A nanobody on a glyoxalase: residue-by-residue lessons from one interface

The target is a glyoxalase from Pseudomonadota, in a sequence that may be a single domain of the protein. Glyoxalases are best known for helping cells dispose of methylglyoxal, a toxic by-product of sugar breakdown. The binder is a nanobody, a single antibody domain that reaches its target mostly through three loops, CDR1, CDR2 and CDR3. All structures and rankings here come from computation; nothing was measured at the bench, and whether any of these designs really binds is unknown.

Target sequence: MEQNIRHAANWFEIPVQDLPRAQRFYETLLGHPLRLEQLGAYSLAVFPSDAAGAGGCLLHGGETPAPSTQGTLVYLNAMPSLDTVVARVEAAGGKVSMPRVDLPGDLGCFAHVLDTEGNRIGLHALA

Starting nanobody sequence: QVQLQESGGGLVQAGGSLRLSCAASGNASSLIVMGWYRQAPGKEREFVAAILSSDRTAYADSVKGRFTISRDNAKNTVYLQMNSLKPEDTAVYYCASRVNQYWGQGTQVTVSS

A model of the two together, with the target as the first chain:
Amino acid sequence: MEQNIRHAANWFEIPVQDLPRAQRFYETLLGHPLRLEQLGAYSLAVFPSDAAGAGGCLLHGGETPAPSTQGTLVYLNAMPSLDTVVARVEAAGGKVSMPRVDLPGDLGCFAHVLDTEGNRIGLHALA
Amino acid sequence: QVQLQESGGGLVQAGGSLRLSCAASGNASSLIVMGWYRQAPGKEREFVAAILSSDRTAYADSVKGRFTISRDNAKNTVYLQMNSLKPEDTAVYYCASRVNQYWGQGTQVTVSS
């Protein structure tokens, strides 16, 4: 009908203090590159996504909030395998703060990690 | 599908003003971080202004105080108000969205002395 709500989120931003360090962490962790962009005083590393899904970035500069374990918890896509991504966390420079938790049915699994910047980040995959 | 269409370019005398518009269509995540770039003949495309999802703005040093980026979310349109124009502002102006993932076709701005 008239309602076209496909996704609960449109964009997320993860604040970082050291963009090169953070970019390396997330690229190592997730196994794919982030795209660097400079928008005046803001430096961004953009996660790959298609136009149909929510996108997001690492954000540095300007009036960027400080990294924190407080506030909103974003769950990043760890497909195809949560265990594979979690196994890379410590080598990438982060820390596992909550190991794998299985969800009921076909909902998959998640974990929580601390990135190199001091953020708590969720990871979710179906396997 | 993201579609961006710039308008409002033209010929203006130095010291004058123009307002560029970028009409956008697509899903909301593709229209969140938008900006303006420009390219003069024989030069590389350069950043002009951006407006982030928080409505925070960023500007190139060469346009600060003269140009203002704004957004009308009800119309999915981003504007660039260009005041105190100089011949050096002559360029094709491009709109971009989703942090420079999508681009319009450009609109010509020519500032005569």
């Amino acid at each position: 009908m008239e309602q076209n709500i496909r996704h609960a989120a449109n964009w997320f931003e993860i604040p970082v203090q050291d963009l090169p360090r953070a970019q390396r962490f997330y690229e190592t962790l997730l196994g794919h590159p982030l795209r660097l962009e400079q928008l005046g005083a803001y430096s961004l590393a953009v996660f790959p996504s298609d136009a149909a899904g929510a996108g997001g970035c690492l954000l540095h500069g300007g009036e960027t909030p400080a990294p924190s374990t407080q506030g909103t918890l974003v769950y990043l896509n760890a497909m195809p395998s949560l265990d594979t991504v979690v196994a890379r966390v410590e080598a990438a420079g982060g820390k596992v703060s909550m190991p794998r938790v299985d969800l009921p049915g076909d909902l998959g699994c998640f974990a929580h990690v601390l990135d190199t910047e001091g953020n708590r980040i969720g990871l979710h995959a179906l396997a | 599908q993201v579609q961006l269409q710039e308008s409002g370019g033209g010929l203006v005398q130095a010291g004058g003003s123009l307002r560029l518009s970028c009409a956008a269509s697509g899903n909301a995540s593709s229209l969140i971080v938008m900006g303006w770039y420009r390219q003069a003949p024989g030069k590389e495309r350069e950043f002009v202004a951006a407006i982030l999802s928080s409505d925070r703005t960023a500007y190139a040093d060469s346009v600060k105080g003269r140009f203002t980026i704004s957004r009308d979310n009800a119309k999915n349109t981003v504007y660039l108000q260009m005041n105190s124009l100089k011949p050096e502002d002559t360029a094709v102006y491009y709109c971009a969205s989703r942090v420079n993932q999508y681009w319009g076709q450009g609109t010509q701005v020519t500032v005569s002395s």

Residues are numbered sequentially along each chain, so nanobody positions may differ from standard antibody numbering.

The site on the target combines a strand surface with a neighboring loop. The strands offer greasy and aromatic side chains (Trp11, Leu39, Tyr42, Leu44, Val46) interspersed with charged ones (Glu13, Arg35, Glu37). The loop, Ser49 to Ala54, is small and offers mostly backbone to bond with. His7 and Asn10 lie at the edge.

In the starting nanobody, CDR1 covers the loop side: Asn27 and Ser29 bond to the target's backbone, and Ile32 rests on the target's Trp11. CDR2 lies over Leu39 and Tyr42. In CDR3, Arg98 reaches the Ser49 to Gly53 loop, Val99 fills a greasy patch around Trp11, Leu44 and Val46, and Asn100 bonds to Glu37. This is the first current lead.

The first design carries two replacements, S53R in CDR2 and Q101R in CDR3. It ranks far worse, so the current lead stays. Ser53 had made a hydrogen bond to the target's Glu13, while Gln101 only grazed Arg35 and Ser49. The model gives neither new arginine a trustworthy position. At 101, a likely problem is placing a positive charge near the target's own Arg35, but the pair was tested together, so the blame can't be divided.

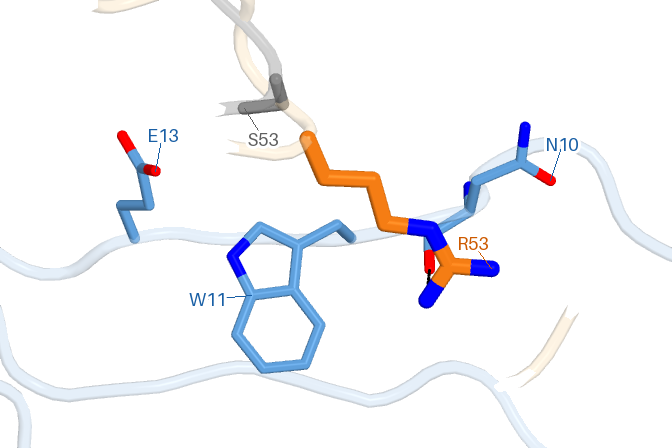
Close-up of S53R, with the old side chain in gray, the new one in orange and the target's Asn10, Trp11 and Glu13 in blue. Dashes in these pictures mark polar contacts in a single prediction; the description keeps to bonds found in a majority of the models.

The next design makes one replacement in CDR2, A50I. It scores far below the current lead and is not carried forward. Ala50 is a small residue resting on the target's Leu39. Isoleucine is also greasy, so polarity is not the issue; its extra bulk probably doesn't fit in so close a spot. The model finds no reliable placement for it.

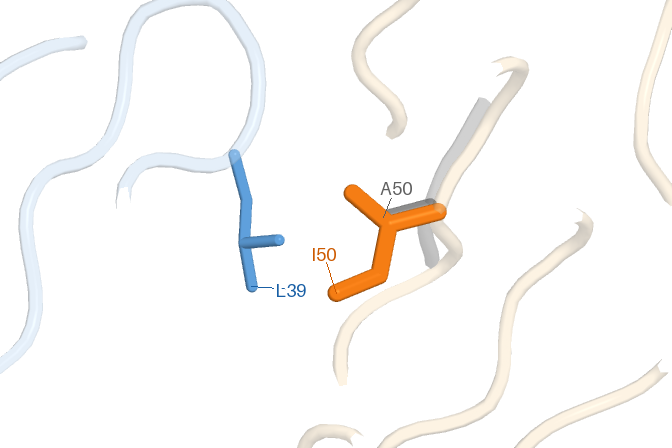
Close-up of A50I beside the target's Leu39.

Two neighbors in CDR1 change next, A28Q and S29T. The design is predicted to be neutral, about level with the current lead, which stays in place. Gln28 gives up Ala28's contact with the target's Asn10 and merely brushes Gln3. Thr29 keeps what Ser29 had, contact with Asn10 and a hydrogen bond to the backbone of Gly53, and adds one to the backbone of Ala51. A small loss and a small gain may cancel out, though the pair can't show that.

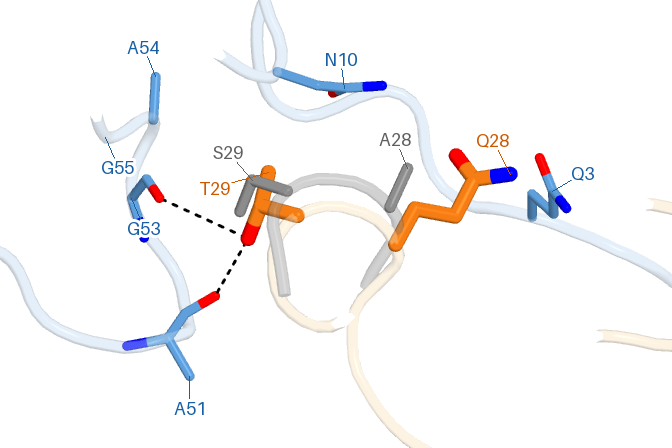
Close-up of S29T and A28Q, with the target's Gln3, Asn10, Ala51, Gly53, Ala54 and Gly55.

The following design pairs R56H in CDR2 with R98P in CDR3. It ranks far worse, and the current lead is unchanged. Arg56 had lain against the target's Tyr42 and Glu63 and bonded to Glu63's backbone. Arg98 had been busier, touching Trp11 and bonding to Ser49 and to the backbone of Asp50 and Gly53. Proline has no polar side chain with which to replace those bonds, a plausible part of the drop. Neither new residue is placed with confidence, and the two effects are not separated.

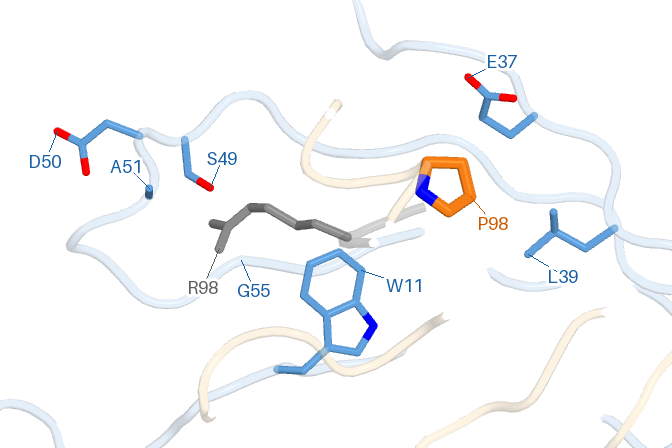
Close-up of R98P, with the variant laid onto the earlier design's pose, near the target's Trp11, Glu37, Leu39, Ser49, Asp50, Ala51 and Gly55.

Position 98 changes again in a design that joins S53G to R98S. It is predicted to be deleterious, a plain step down, and is dropped. Gly53 has no side chain with which to keep Ser53's bond to the target's Glu13. Ser98 is polar but much shorter than arginine, so it probably can't span the same stretch of loop. The predicted pose is too uncertain to say more.

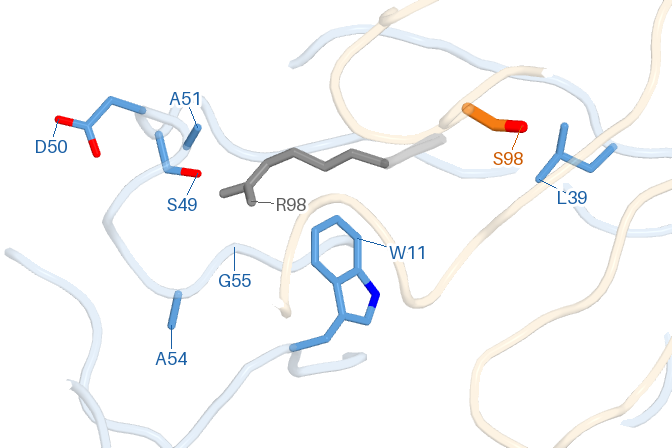
Close-up of R98S, with the variant laid onto the earlier design's pose, near the target's Trp11, Leu39, Ser49, Asp50, Ala51, Ala54 and Gly55.

A single CDR2 replacement follows, L52W. This design ranks better and becomes the current lead. Leu52 had touched only the target's Tyr42. Trp52 covers both Tyr42 and Leu39 and also hydrogen-bonds to Glu13. There is a cost: Ser53 loses its bond to Glu13, Arg56 its bond to the backbone of Glu63, and Arg98 its contact with Trp11. The likely reason for the net gain is that a large aromatic side chain with one polar group suits a patch that is mostly greasy but includes an acid.

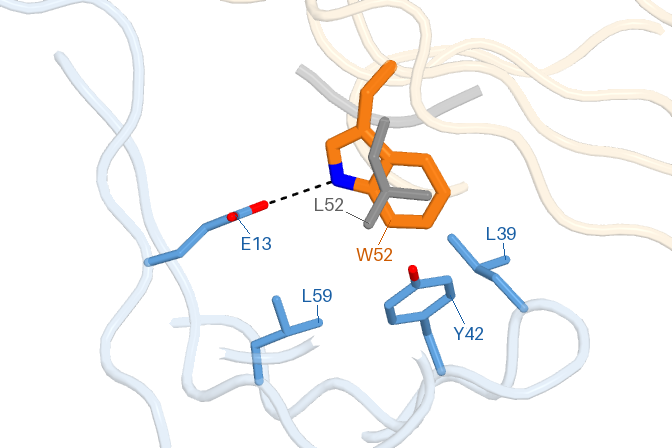
Close-up of L52W, with the target's Glu13, Leu39, Tyr42 and Leu59.

Built on that lead, the next design has two CDR1 replacements, S30W and V33D. It scores far below the current lead, which stays. Both original residues contribute little directly: Ser30 skims the target's Ala51, and Val33 skims Leu39. Neither replacement settles into a dependable position. Putting a charged aspartate beside greasy Leu39 is a likely fault, but the bulky Trp30 could be as much to blame.

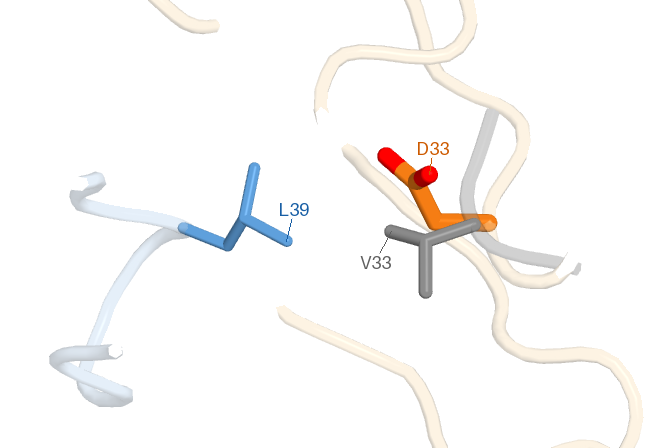
Close-up of V33D beside the target's Leu39.

S29T returns in the next design, this time with I32A, also in CDR1. The design ranks better and is the new current lead. Thr29 now touches the target's His7, Asn10, Gly53 and Ala54, and bonds to the backbone of both Ala51 and Gly53. Ala32 keeps contact with Trp11 but gives up Ile32's contact with Asn10. Nearby, Ser30 gains a bond to the backbone of Ala51, and Val33 now reaches Trp11. Trimming Ile32 may let the loop settle closer, but the gain belongs to the pair.

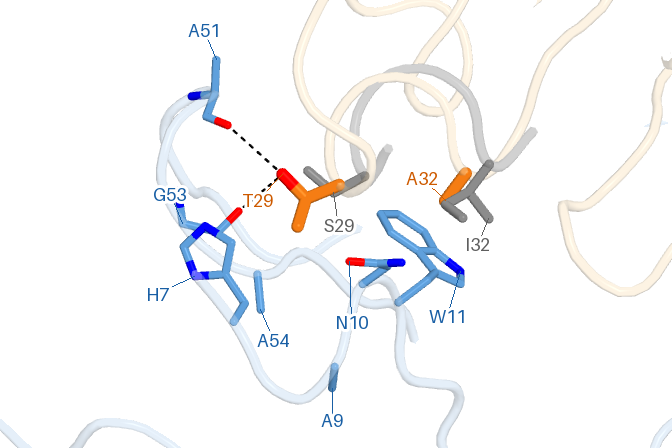
Close-up of S29T and I32A, with the target's His7, Ala9, Asn10, Trp11, Ala51, Gly53 and Ala54.

Next come N27D in CDR1 and R98K in CDR3. The design scores above the current lead and replaces it. Asn27 had bonded to the backbone of the target's Ala51. Asp27 instead forms a salt bridge with Arg6, hydrogen-bonds to His7 and rests on Ala52. Lys98 keeps every contact Arg98 had in the previous lead: its backbone bonds to Arg35, and its side chain to Ser49 and to the backbone of Asp50 and Gly53. Tyr102 also gains a bond to Ala51's backbone. The new charge pairing is the obvious candidate for the gain, though no design tests it alone.

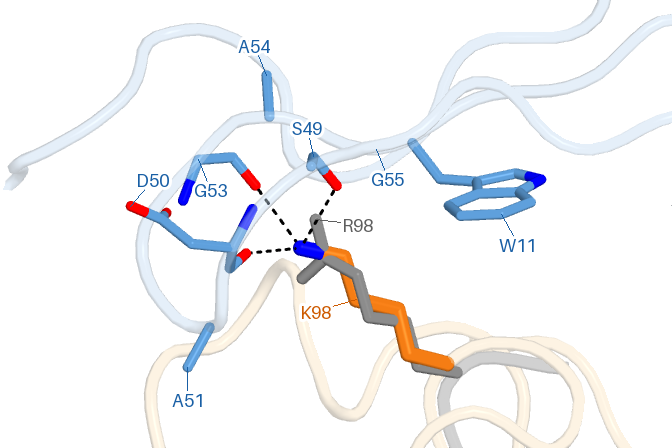
Close-up of R98K, with the target's Trp11, Ser49, Asp50, Ala51, Gly53, Ala54 and Gly55.

The next design combines Y59F in CDR2 with Y102E in CDR3. It ranks worse, and the current lead holds. Position 59 grazes the target's Gly40 before and after, so its contacts explain little. Tyr102 had rested on Ala51 and bonded to its backbone; Glu102 keeps no lasting contact. The backbone bonds from Lys98 to Arg35 and from Gln101 to Ser49 disappear too, in the first case through Lys98's own backbone. Losing the aromatic ring at 102 probably matters.

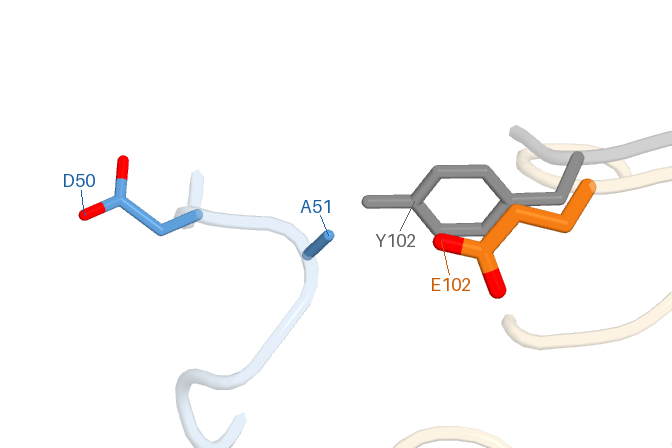
Close-up of Y102E, with the target's Asp50 and Ala51.

One CDR3 replacement comes next, Q101I. This design is predicted to be strongly deleterious, ranking far worse, and is set aside. Gln101 had used its side chain to bond to the backbone of the target's Ser49. Isoleucine cannot form that bond and lies against Arg35 instead, a poor exchange for a greasy side chain. The harm spreads: Asp27 loses His7 and Ala52, and Lys98's backbone loses Arg35.

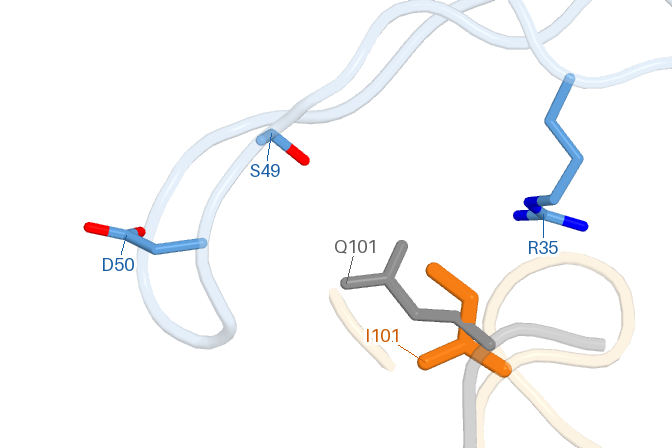
Close-up of Q101I, with the target's Arg35, Ser49 and Asp50.

Two CDR2 neighbors change in the following design, R56N and T57V. It ranks worse, leaving the current lead in place. In this lead, Arg56 forms a salt bridge with the target's Glu13 and rests on Tyr42. Asn56 is shorter and uncharged, and holds neither partner. Thr57 had only grazed Tyr42, and Val57 makes no lasting contact. The lost charge pairing is the likelier cause.

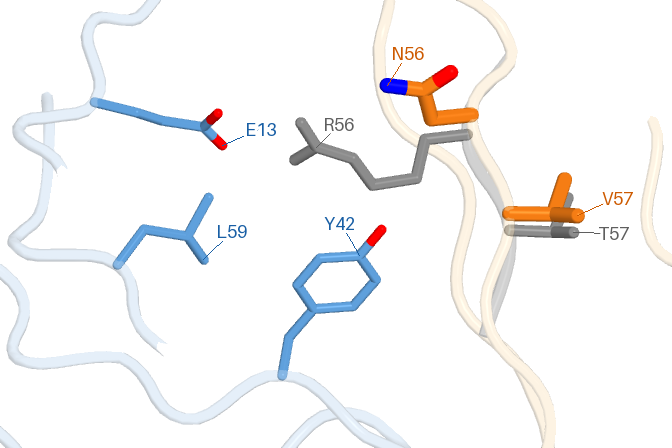
Close-up of R56N and T57V, with the target's Glu13, Tyr42 and Leu59.

The next design joins S30H in CDR1 to A50V in CDR2. It scores below the current lead and goes no further. His30 keeps the bond to the backbone of the target's Ala51 and adds contact with that residue, while Val50 still rests on Leu39. Judged locally, nothing is lost. The losses are next door, where Asp27 leaves Ala52 and Thr29 lets go of Gly53. Extra bulk may be shifting the fit, but which replacement does so is unclear.

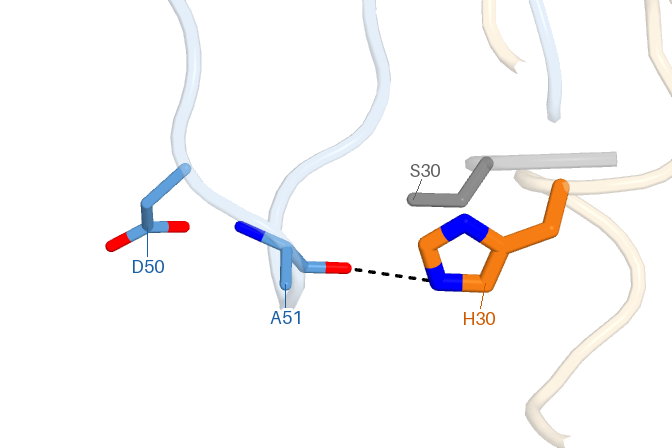
Close-up of S30H, with the target's Asp50 and Ala51.

Position 56 is revisited with R56W, alongside a second appearance of Y59F. The design ranks far worse, and the current lead stands. Trp56 stays on the target's Tyr42, gains a hydrogen bond to it and also touches Glu63. What it lacks is the positive charge that paired with Glu13, which probably outweighs the added contact. Ala50 also loses Leu39, and Lys98's backbone loses Arg35. Phe59 again only grazes Gly40.

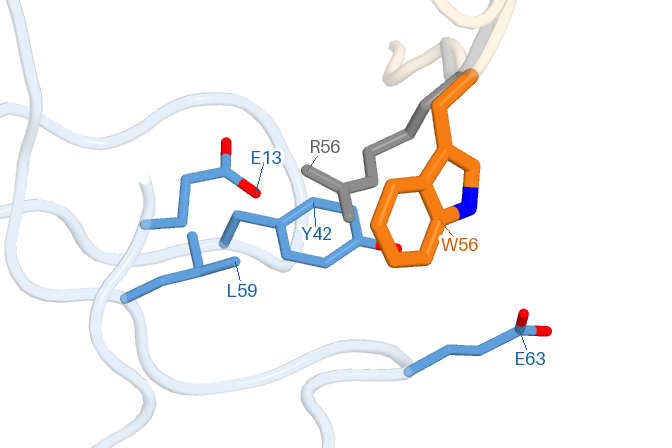
Close-up of R56W, with the target's Glu13, Tyr42, Leu59 and Glu63.

Another design brings together A50M in CDR2 and Y102L in CDR3. It falls far below the current lead and is discarded. Met50 still touches the target's Leu39, but Leu102 has no lasting contact where Tyr102 had rested on Ala51 and bonded to its backbone. Leucine is greasy but has no polar group to make that bond. Ala58 gains Leu39 and Lys98 gains Ala51's backbone, yet Asp27 loses His7 and Ala52, and Thr29 its bond to Gly53.

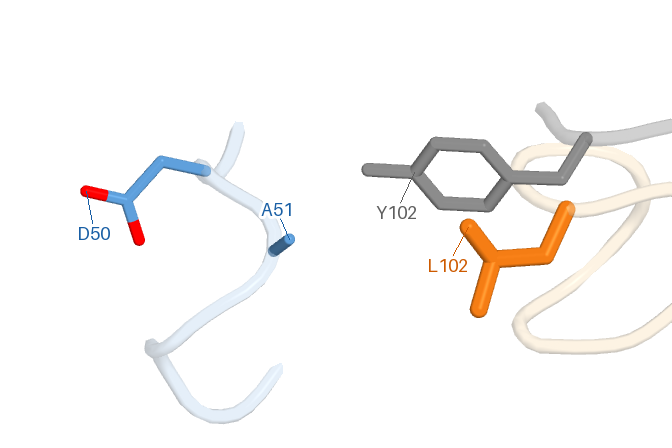
Close-up of Y102L, with the target's Asp50 and Ala51.

The next design changes two adjacent CDR1 residues, T29I and S30Y. It ranks worse than the current lead and is not kept. Ile29 touches the same four target residues as Thr29, His7, Asn10, Gly53 and Ala54, but without a hydroxyl it loses both backbone bonds, to Ala51 and Gly53. Tyr30 keeps Ser30's bond to Ala51 and adds contact there. The missing bonds offer a simple explanation, although Asp27 and Lys98 also lose contacts.

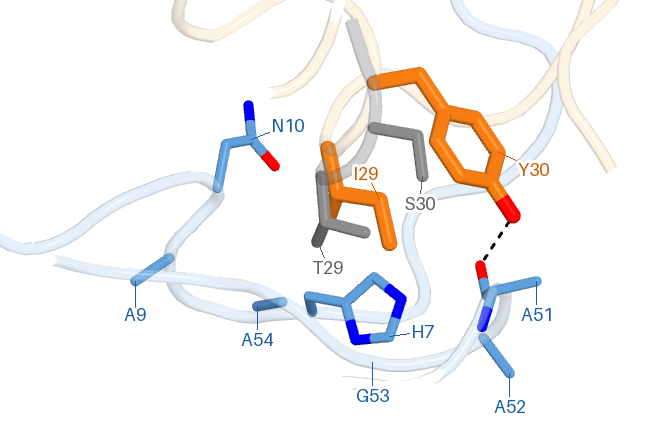
Close-up of T29I and S30Y, with the target's His7, Asn10, Ala51, Gly53 and nearby loop residues.

Last, T29S in CDR1 is combined with R56I in CDR2. This design ranks far worse, and the current lead survives. Ser29 keeps only Asn10 and the bond to Gly53's backbone. Ile56 still rests on Tyr42 but, being uncharged, cannot pair with Glu13. Lys98 gains contact with Trp11, which evidently does not compensate. The lost charge is a reasonable suspect, with the share due to Ser29 unknown.

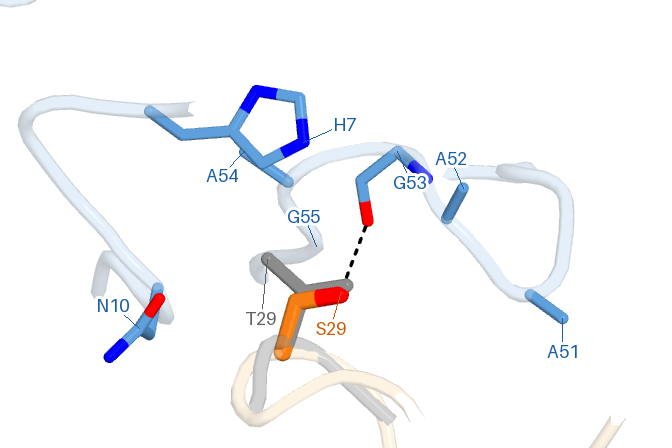
Close-up of T29S, with the target's His7, Asn10, Ala51, Gly53 and nearby loop residues.

The best design is therefore the one that added N27D and R98K to L52W, S29T and I32A. It ranks far better than the starting nanobody, and its predicted interface is confident.

Final nanobody sequence: QVQLQESGGGLVQAGGSLRLSCAASGDATSLAVMGWYRQAPGKEREFVAAIWSSDRTAYADSVKGRFTISRDNAKNTVYLQMNSLKPEDTAVYYCASKVNQYWGQGTQVTVSS

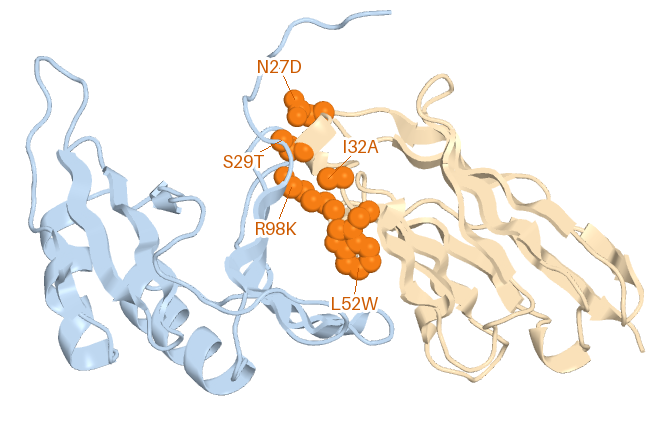
The whole final complex, with the target in pale blue, the binder in pale orange and the side chains that differ from the start as orange spheres.

What does this target want from a binder? Over Leu39, Tyr42 and Glu13, the predictions favor a broad aromatic at 52, where tryptophan earned its place alone. Beside it, position 50 should stay small: isoleucine fell far behind by itself, and valine and methionine appeared only in losing pairs. Position 56 favors arginine, whose charge can meet Glu13; histidine, asparagine, tryptophan and isoleucine all ranked lower, though always with a partner change.

Along the Ser49 to Ala54 loop, the predictions favor side chains that can bond to exposed backbone. Glutamine at 101 has the clearest support, since isoleucine alone did great harm. Threonine at 29 and tyrosine at 102 look well suited, and a long basic residue at 98 seems preferable to serine or proline, but those comparisons all involve pairs. Aspartate at 27 makes sense opposite Arg6, and alanine at 32 is enough to touch Trp11, with the same caution. Val99 and Asn100 keep steady contacts throughout the lead designs but were never varied, so their importance is only presumed.

The things to avoid are extra bulk at 50, greasy substitutes where a side chain bonds to the loop, and the loss of positive charge facing Glu13. Larger residues at 30 and an acid at 33 also appeared only in designs that ranked lower, so they are best treated as warnings, not rules.